Researcher: A loop tyrosine stands out at this site on bacterial anthranilate/aminodeoxychorismate synthase component II, where two helices of a 64-residue minibinder meet it.

The target sequence is: MILLLDNYDSFTFNLEQYIGKINANIRVVKNDQLTVSEIRKLDISHLVISPGPGNQYNTGITIDLLNEIKGKIPILGICLGHQTIGHYFGAKIIKSNKIMHGKTSQITHNKKSILFNDIPSKFIATRYHSLVIDRLYENNNINITSYSDDGEIMSIEHKYLPLYGVQYHPEAILTEYGEKLIENFLSIIV

The starting binder is: MRRLTDEENRELLDLLEKVAGKPNPDPEDVEALARYVDAMEEKGVGVGIYYRRVYERLAEEAAQ

Predicted complex (target, then binder):
Amino acid sequence: MILLLDNYDSFTFNLEQYIGKINANIRVVKNDQLTVSEIRKLDISHLVISPGPGNQYNTGITIDLLNEIKGKIPILGICLGHQTIGHYFGAKIIKSNKIMHGKTSQITHNKKSILFNDIPSKFIATRYHSLVIDRLYENNNINITSYSDDGEIMSIEHKYLPLYGVQYHPEAILTEYGEKLIENFLSIIV
Amino acid sequence: MRRLTDEENRELLDLLEKVAGKPNPDPEDVEALARYVDAMEEKGVGVGIYYRRVYERLAEEAAQ
Repeated sequence: MILLLDNYDSFTFNLEQYIGKINANIRVVKNDQLTVSEIRKLDISHLVISPGPGNQYNTGITIDLLNEIKGKIPILGICLGHQTIGHYFGAKIIKSNKIMHGKTSQITHNKKSILFNDIPSKFIATRYHSLVIDRLYENNNINITSYSDDGEIMSIEHKYLPLYGVQYHPEAILTEYGEKLIENFLSIIV
Repeated sequence: MRRLTDEENRELLDLLEKVAGKPNPDPEDVEALARYVDAMEEKGVGVGIYYRRVYERLAEEAAQ
């Protein structure tokens, strides 16, 4: 079962449907609806952490859930979820140079992540955010896996845990290869 | 073959951190990881497809 942890995103239904067309065995849980202990009793195979309003300090049980389950199942954070994973690993979350409200950017990835298997090194993605991971961010256990053409971090992954984040919106209609990215994530078996 | 318990998973992740968290890992840490993976498989315990690939990548990098 895929768990979609909902950070009260206005478009959670669209994200649920987008993932659900690839694997219908998905459940949406708001970030304050269940305890970590209750979630551990669910037989979850993958965790997706949704976009949402606010910042990395207002994500309900997300940090406590990461503490409990990181390394046990694949985890993908989208937008706020990506920023929350970055924050969890010591990243500063700062204002972006440009406020992105449904605008597209060209994304360049380094071809080293399984998340980008069979995705061209350059592709177009939709961005909805005013916050980003600081581009000066460094961590010995985190790889920066893509950048936008305006130089912002667009994806991260852990070097040995199945933990991934994307700043852009793979579920947006103008994002190229969003379905392939989700398929690649769901293909990871731990 | 059975999967790792939570405790076995924690042990594996601790060993992985010692190798993957450094640009030049200590050869003894690489050997300890290899021995752990081999020992688990001899017991009929699989580390899983994901961590097997991670281990193989780290071992290859260390051999260069």

How do they fit together?

Modeller: All structures and outcomes here come from computation, not measurement. That tyrosine is target Tyr160, contacted by binder Leu16, Glu17, Ala20, Tyr50 and Val54. Binder Tyr50 and Tyr51 cover target Pro162 and the target's C-terminal end, while binder Asp6 forms salt bridges with target Arg40 and Lys72. Each variant is built on the best design so far, the reference, and compared with it.

Researcher: Binder Leu4, in a loop, has no steady target contact. Should I expect L4R to boost binding?

Modeller: Yes, a boost is predicted, and this becomes the reference. Arg4 only grazes target Val190, but neighbouring binder Arg3 gains a salt bridge with target Asp43, so the benefit may be indirect.

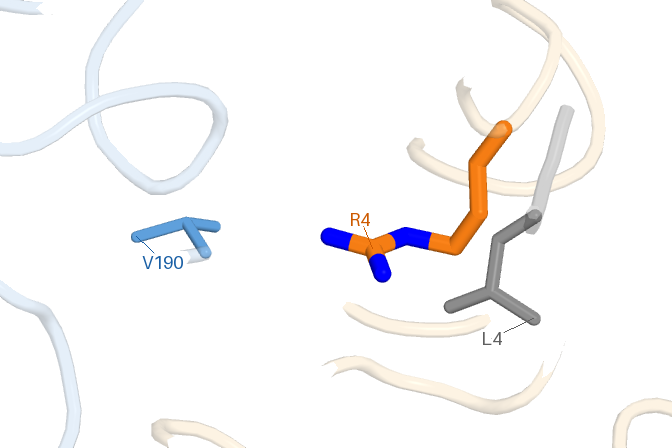
L4R near target Val190, with the old side chain gray, the new one orange and target residues blue. The close-ups each come from a single predicted structure, whose polar contacts are dashed; the text counts only contacts that most of the models share.

Researcher: Binder Asn9, in helix 1, rests against target Lys72. In helix 3, Ile49 grazes target Ile189 and Arg53 has no steady partner. True or false: N9H+I49N+R53F weakens binding.

Modeller: True, it is predicted to become far weaker. His9 hydrogen-bonds to the target backbone at Gly71, Asn49 does so at Ser187 and Ile189, and Phe53 meets target Ile114 and Ile188. However, the binder shifts, losing its salt bridge to target Arg40 and Leu16's contact with target Tyr160. Those losses may outweigh the gains.

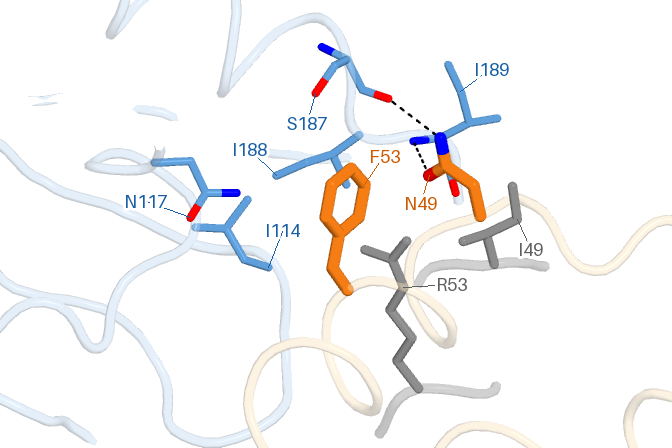
I49N and R53F near target Ile114, Ser187, Ile188 and Ile189.

Researcher: Summarise the binding consequence of just N9H+I49N, at the same contacts with target Lys72 and Ile189.

Modeller: Reduced binding is predicted. His9 lies against target Gly71 and Lys72, Asn49 only brushes target Ile189, and binder Leu13 loses target Gly71. Histidine may crowd that spot, though neither substitution is isolated.

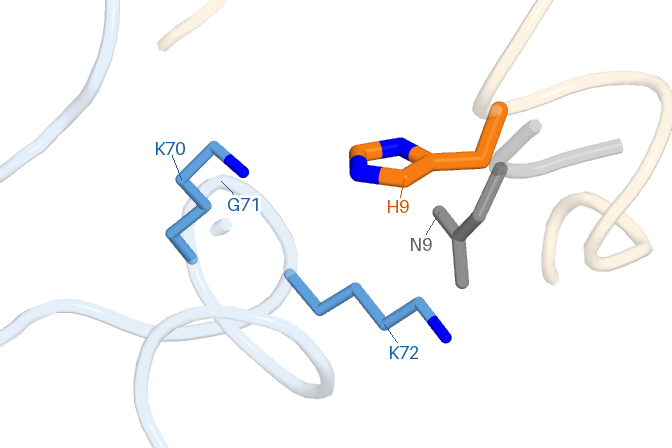
N9H beside target Lys70, Gly71 and Lys72.

Researcher: N9H+Y50H+R53F replaces Asn9, beside target Lys72, the unengaged Arg53, and Tyr50, which hydrogen-bonds to the target backbone amid Tyr160, Leu161, Pro162, Ile188 and Val190. Is it a stronger binder or a weaker one?

Modeller: A far weaker one, as modelled. His50 keeps the backbone bonds and adds a bond to target Tyr164, but packs less widely. His9 bonds to target Gly71, and Phe53 lies along target Lys112 to Ile114. The binder shifts and loses salt bridges to target Arg40 and Asp43, which plausibly contributes.

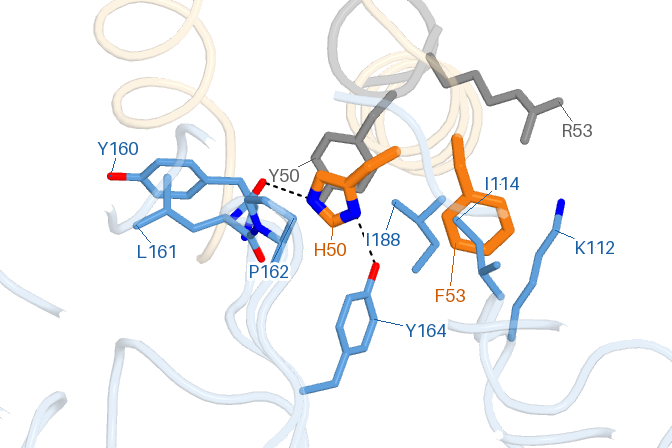
Y50H and R53F near target Lys112, Ile114, Tyr160, Pro162 and Tyr164.

Researcher: Neither binder Glu11, in helix 1, nor Arg53 steadily touches the target. Does E11R+R53F show enhanced affinity?

Modeller: No, predicted affinity is diminished. Arg11 finds no partner and Phe53 merely brushes target Ile114. The contacts don't explain the decline.

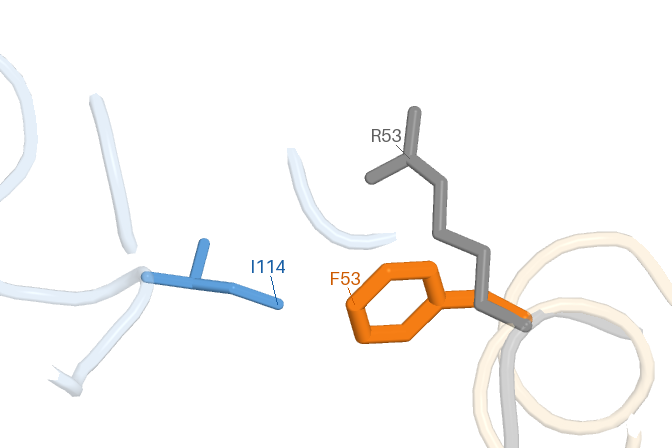
R53F beside target Ile114.

Researcher: In helix 1, binder Arg10 has no steady contact and Leu16 leans on target Tyr160. Should I expect R10E+L16F to boost binding?

Modeller: No, expect a decline. Glu10 stays unengaged and Phe16 still meets Tyr160. Binder Leu13 gains target Leu161, while binder Tyr51 loses its packing against target Gly71. Either the larger ring or the charge reversal could be responsible.

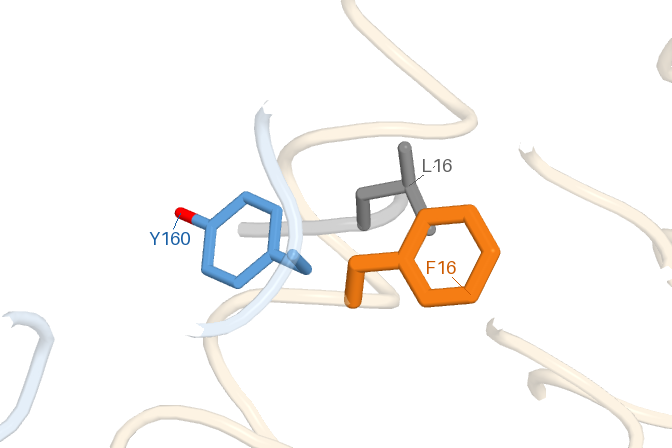
L16F beside target Tyr160.

Researcher: Binder Val47, in a loop, has no steady contact, Ile49 grazes target Ile189, and Tyr50 spans the target's Tyr160 loop and C-terminal end. True or false: V47I+I49N+Y50H weakens binding.

Modeller: False, it is predicted to become stronger, and all three substitutions join L4R in the reference. Ile47 brushes target Ile189 and Val190, Asn49 hydrogen-bonds to the target backbone at Ser187 and Ile189, and His50 keeps its bond to target Tyr160. Binder Arg4 and Arg53 settle against target Val190 and Ile114, respectively. Asparagine's amide suits exposed backbone, but it also appeared in losing variants, so any benefit seems to depend on context.

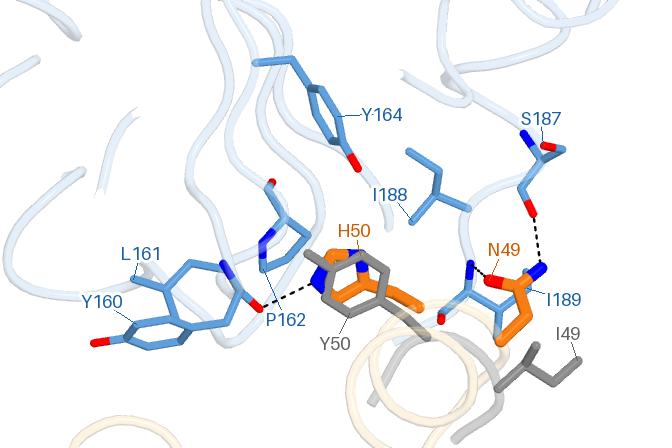
Y50H and I49N near target Tyr160, Pro162, Ser187 and Ile189.

Researcher: G46N+N49I+Y51R replaces the unengaged loop residue Gly46, that backbone-bonding Asn49, and Tyr51, which bonds to target Gly71 and covers Pro162 and Val190. Summarise the consequence.

Modeller: Greatly reduced predicted binding. The binder cannot be placed reliably, so there are no new contacts to read. Removing two hydrogen-bonding side chains from their sites is a plausible cause.

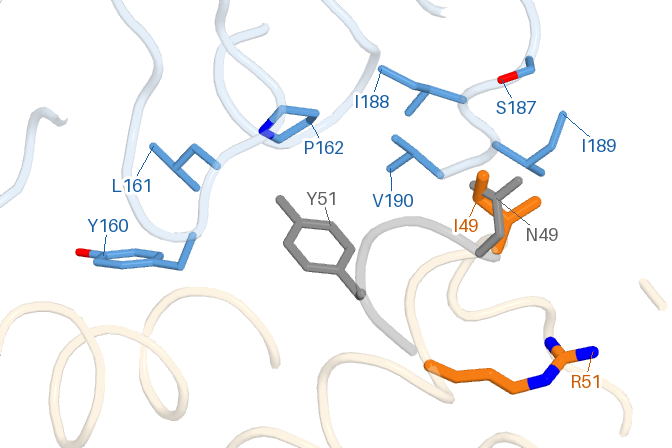
N49I and Y51R, laid onto the reference's pose, near target Pro162, Ser187, Ile189 and Val190.

Researcher: G21K+N49E+Y51N changes those same two residues, plus helix 1's Gly21, which grazes target Asn141 and Tyr160. Stronger or weaker than the reference?

Modeller: Weaker, by prediction. Lys21 hydrogen-bonds to target Asn141, but Glu49 keeps only its main-chain bond to target Ile189, and Asn51 just brushes target Tyr160 and Val190. The salt bridge to target Asp43 also goes. New bonds along helix 1 apparently fail to compensate.

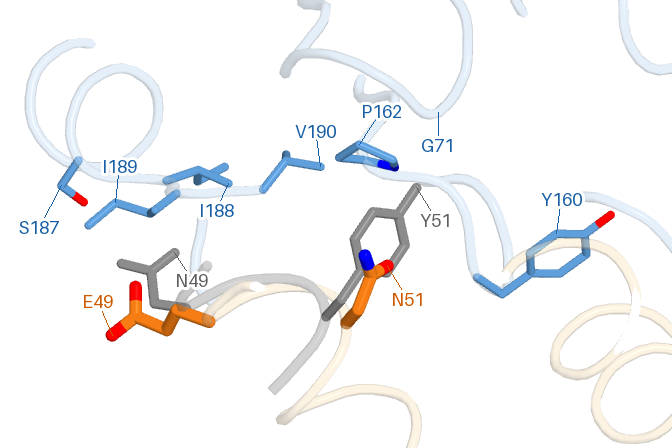
N49E and Y51N near target Gly71, Pro162, Ile189 and Val190.

Researcher: Binder Arg53 now rests on target Ile114. Does R53F alone enhance affinity?

Modeller: No, computed affinity is diminished. Phe53 still meets Ile114, but the salt bridges to target Arg40 and Asp43 disappear as helix 1 picks up other contacts. The ring may favor a less suitable seating; every variant carrying it has fared worse.

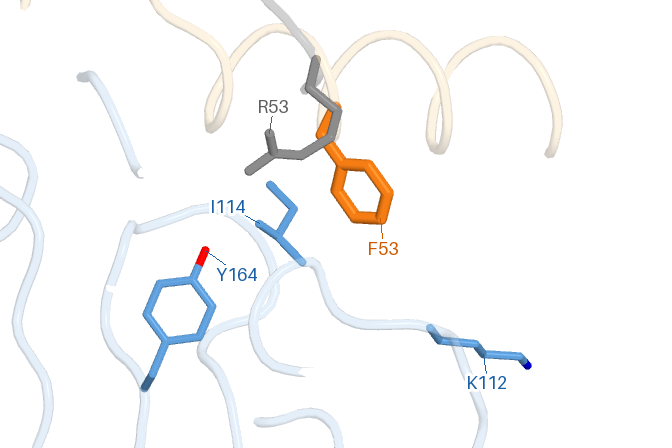
R53F near target Lys112, Ile114 and Tyr164.

Researcher: Binder Arg3, in a loop, pairs with target Asp43, and helix 1's Leu13 touches target Gly71. Should I expect R3K+L13F to boost binding?

Modeller: Yes, a boost is predicted, and both enter the reference. Lys3 preserves the salt bridge, while Phe13 spans target Gly71, Lys72 and Leu161. Binder Tyr51 also gains Leu161, although binder Asp6 now sits near the like-charged target Glu68. The broader ring probably helps by bridging two target loops, but its effect isn't isolated.

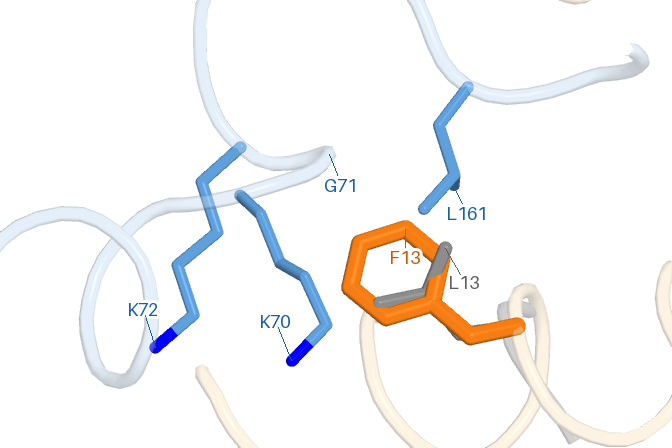
L13F near target Lys70, Gly71, Lys72 and Leu161.

Researcher: Binder His50 bonds to target Tyr160's backbone and contacts target Pro162 and Ile188. True or false: H50F weakens binding.

Modeller: False; predicted binding barely shifts, and His50 stays. Phe50 loses the side-chain hydrogen bond but adds packing against target Tyr160 and Leu161, apparently an even trade.

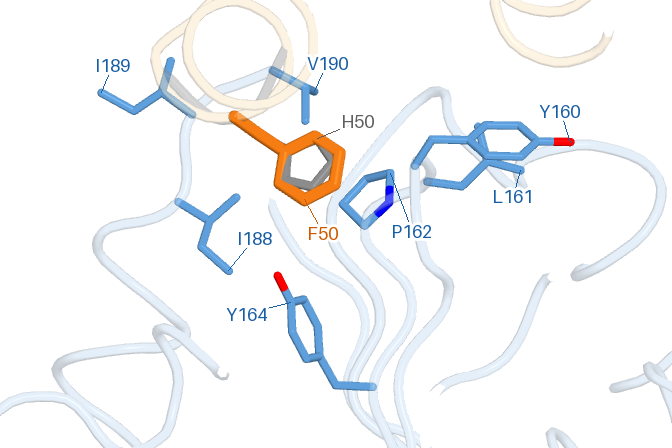
H50F near target Tyr160, Leu161, Pro162 and Ile188.

Researcher: Binder Tyr51 bonds to target Gly71's backbone and covers target Leu161, Pro162 and Val190. Summarise the consequence of Y51N.

Modeller: Sharply reduced binding is predicted. Asn51 only skims target Tyr160 and Val190, and binder Asp6 loses both salt bridges, though binder His50 and Arg53 gain hydrogen bonds. Asparagine seems too short to replace either the ring's packing or the hydroxyl's reach.

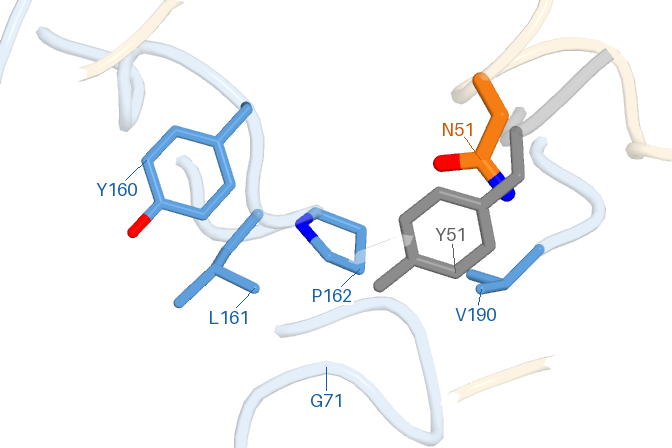
Y51N near target Gly71, Leu161, Pro162 and Val190.

Researcher: Binder Lys3 pairs with target Asp43, Asn49 bonds to target Ser187 and Ile189, and His50 to target Tyr160. Is K3N+N49Q+H50W stronger or weaker?

Modeller: Far weaker, as computed. Trp50 packs widely, reaching target Ile114, but Asn3 loses the salt bridge and Gln49 the backbone bonds. Binder Tyr51 also loses target Pro162. Lost charge, an overlong amide and crowding by tryptophan could each contribute.

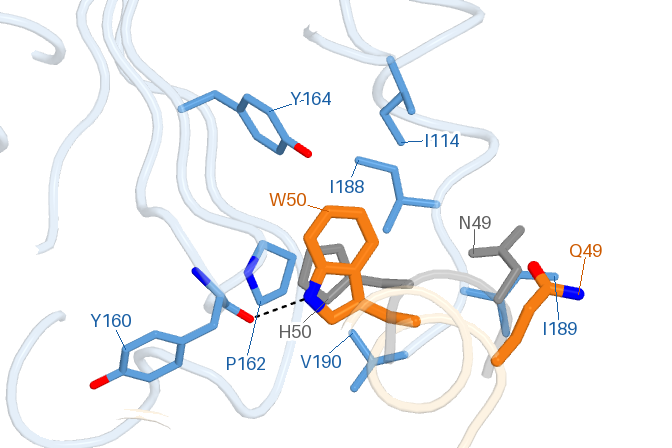
H50W and N49Q near target Ile114, Tyr160, Pro162 and Ile189.

Researcher: Binder Leu16 leans on target Tyr160, and Glu17 now hydrogen-bonds to it. Does L16G+E17I enhance affinity?

Modeller: No, predicted affinity is greatly diminished. Both new residues make only glancing contact, and binder Phe13 loses target Lys72. The looser hold on Tyr160 probably matters, and glycine may also destabilise the helix.

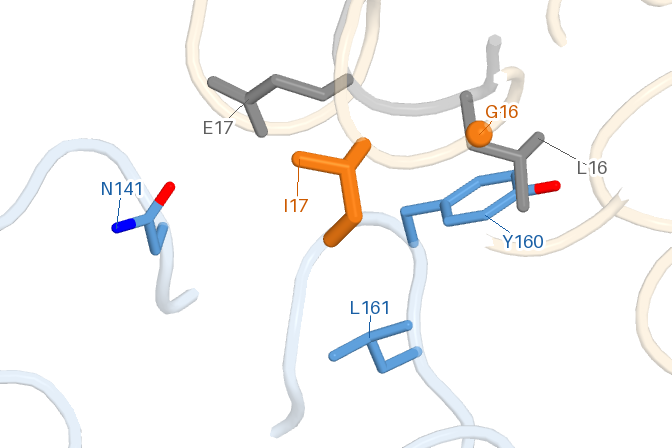
E17I and L16G near target Asn141, Tyr160 and Leu161.

Researcher: Should I expect L16Y alone, at that same contact with target Tyr160, to boost binding?

Modeller: No, expect a steep decline. Tyr16 still meets Tyr160, but binder Phe13 again loses target Lys72. That hardly explains so large a drop, though a ring may be too bulky here, consistent with the Phe16 variant.

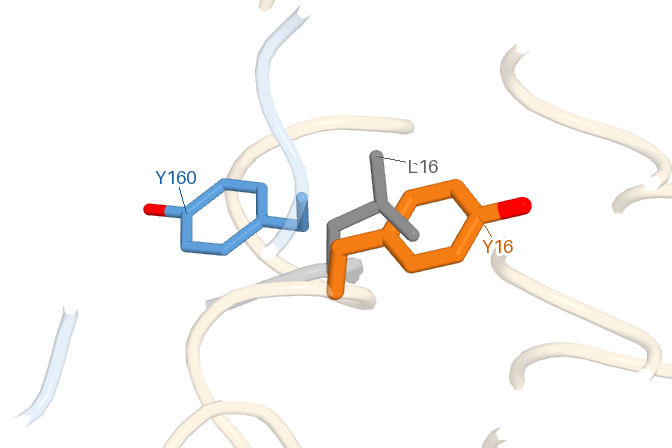
L16Y beside target Tyr160.

Researcher: Binder Leu16 and Ala20 both touch target Tyr160, and loop residue Gly48 skims target Ile189 and Val190. True or false: L16Y+A20E+G48S weakens binding.

Modeller: True, it is predicted to be far weaker, with no dependable bound arrangement to inspect. L16Y was damaging alone, so the other two substitutions can't be judged.

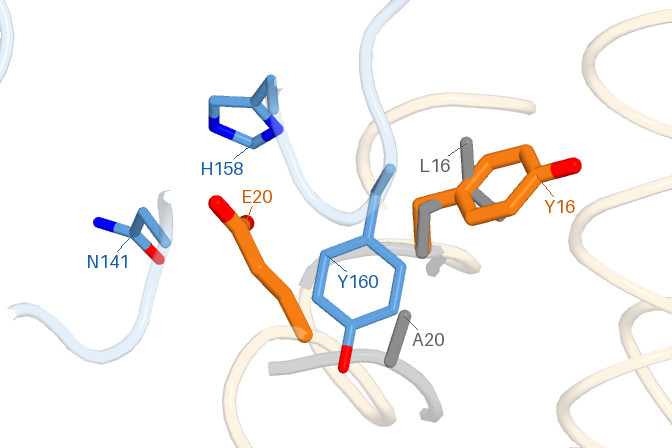
A20E and L16Y near target Asn141, His158 and Tyr160.

Researcher: Which design is best overall?

Modeller: The one carrying R3K+L4R+L13F+V47I+I49N+Y50H. It is predicted to bind far better than the start, with a confidently modelled interface.

Its sequence is: MRKRTDEENRELFDLLEKVAGKPNPDPEDVEALARYVDAMEEKGVGIGNHYRRVYERLAEEAAQ

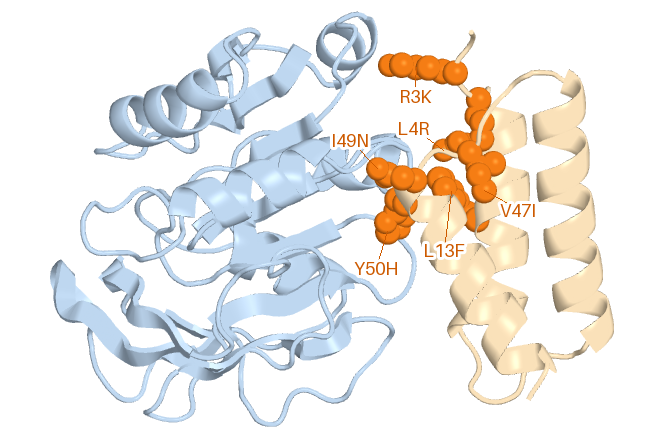
The final complex, with the target pale blue, the binder pale orange and side chains that differ from the start as orange spheres.

Researcher: What does this target want from a binder?

Modeller: The predictions favor surrounding target Tyr160 with binder Leu16, Glu17, Ala20 and Val54, and bridging the target's Gly71 and Leu161 loops with aromatic residues at binder positions 13 and 51. Tyr51, which both packs and hydrogen-bonds, has the clearest support. In the right context, they favor a short amide at 49 for the target's C-terminal backbone, beside histidine or phenylalanine at 50. At the edge, they favor arginine at 4, a positive charge at 3 for target Asp43, and Asp6 for target Arg40 and Lys72.

They disfavor tyrosine at 16, asparagine at 51 and phenylalanine at 53. Combined substitutions also cast doubt on glycine or phenylalanine at 16 and longer side chains at 49. Added contacts generally fail to improve predicted binding when the existing salt bridges are lost.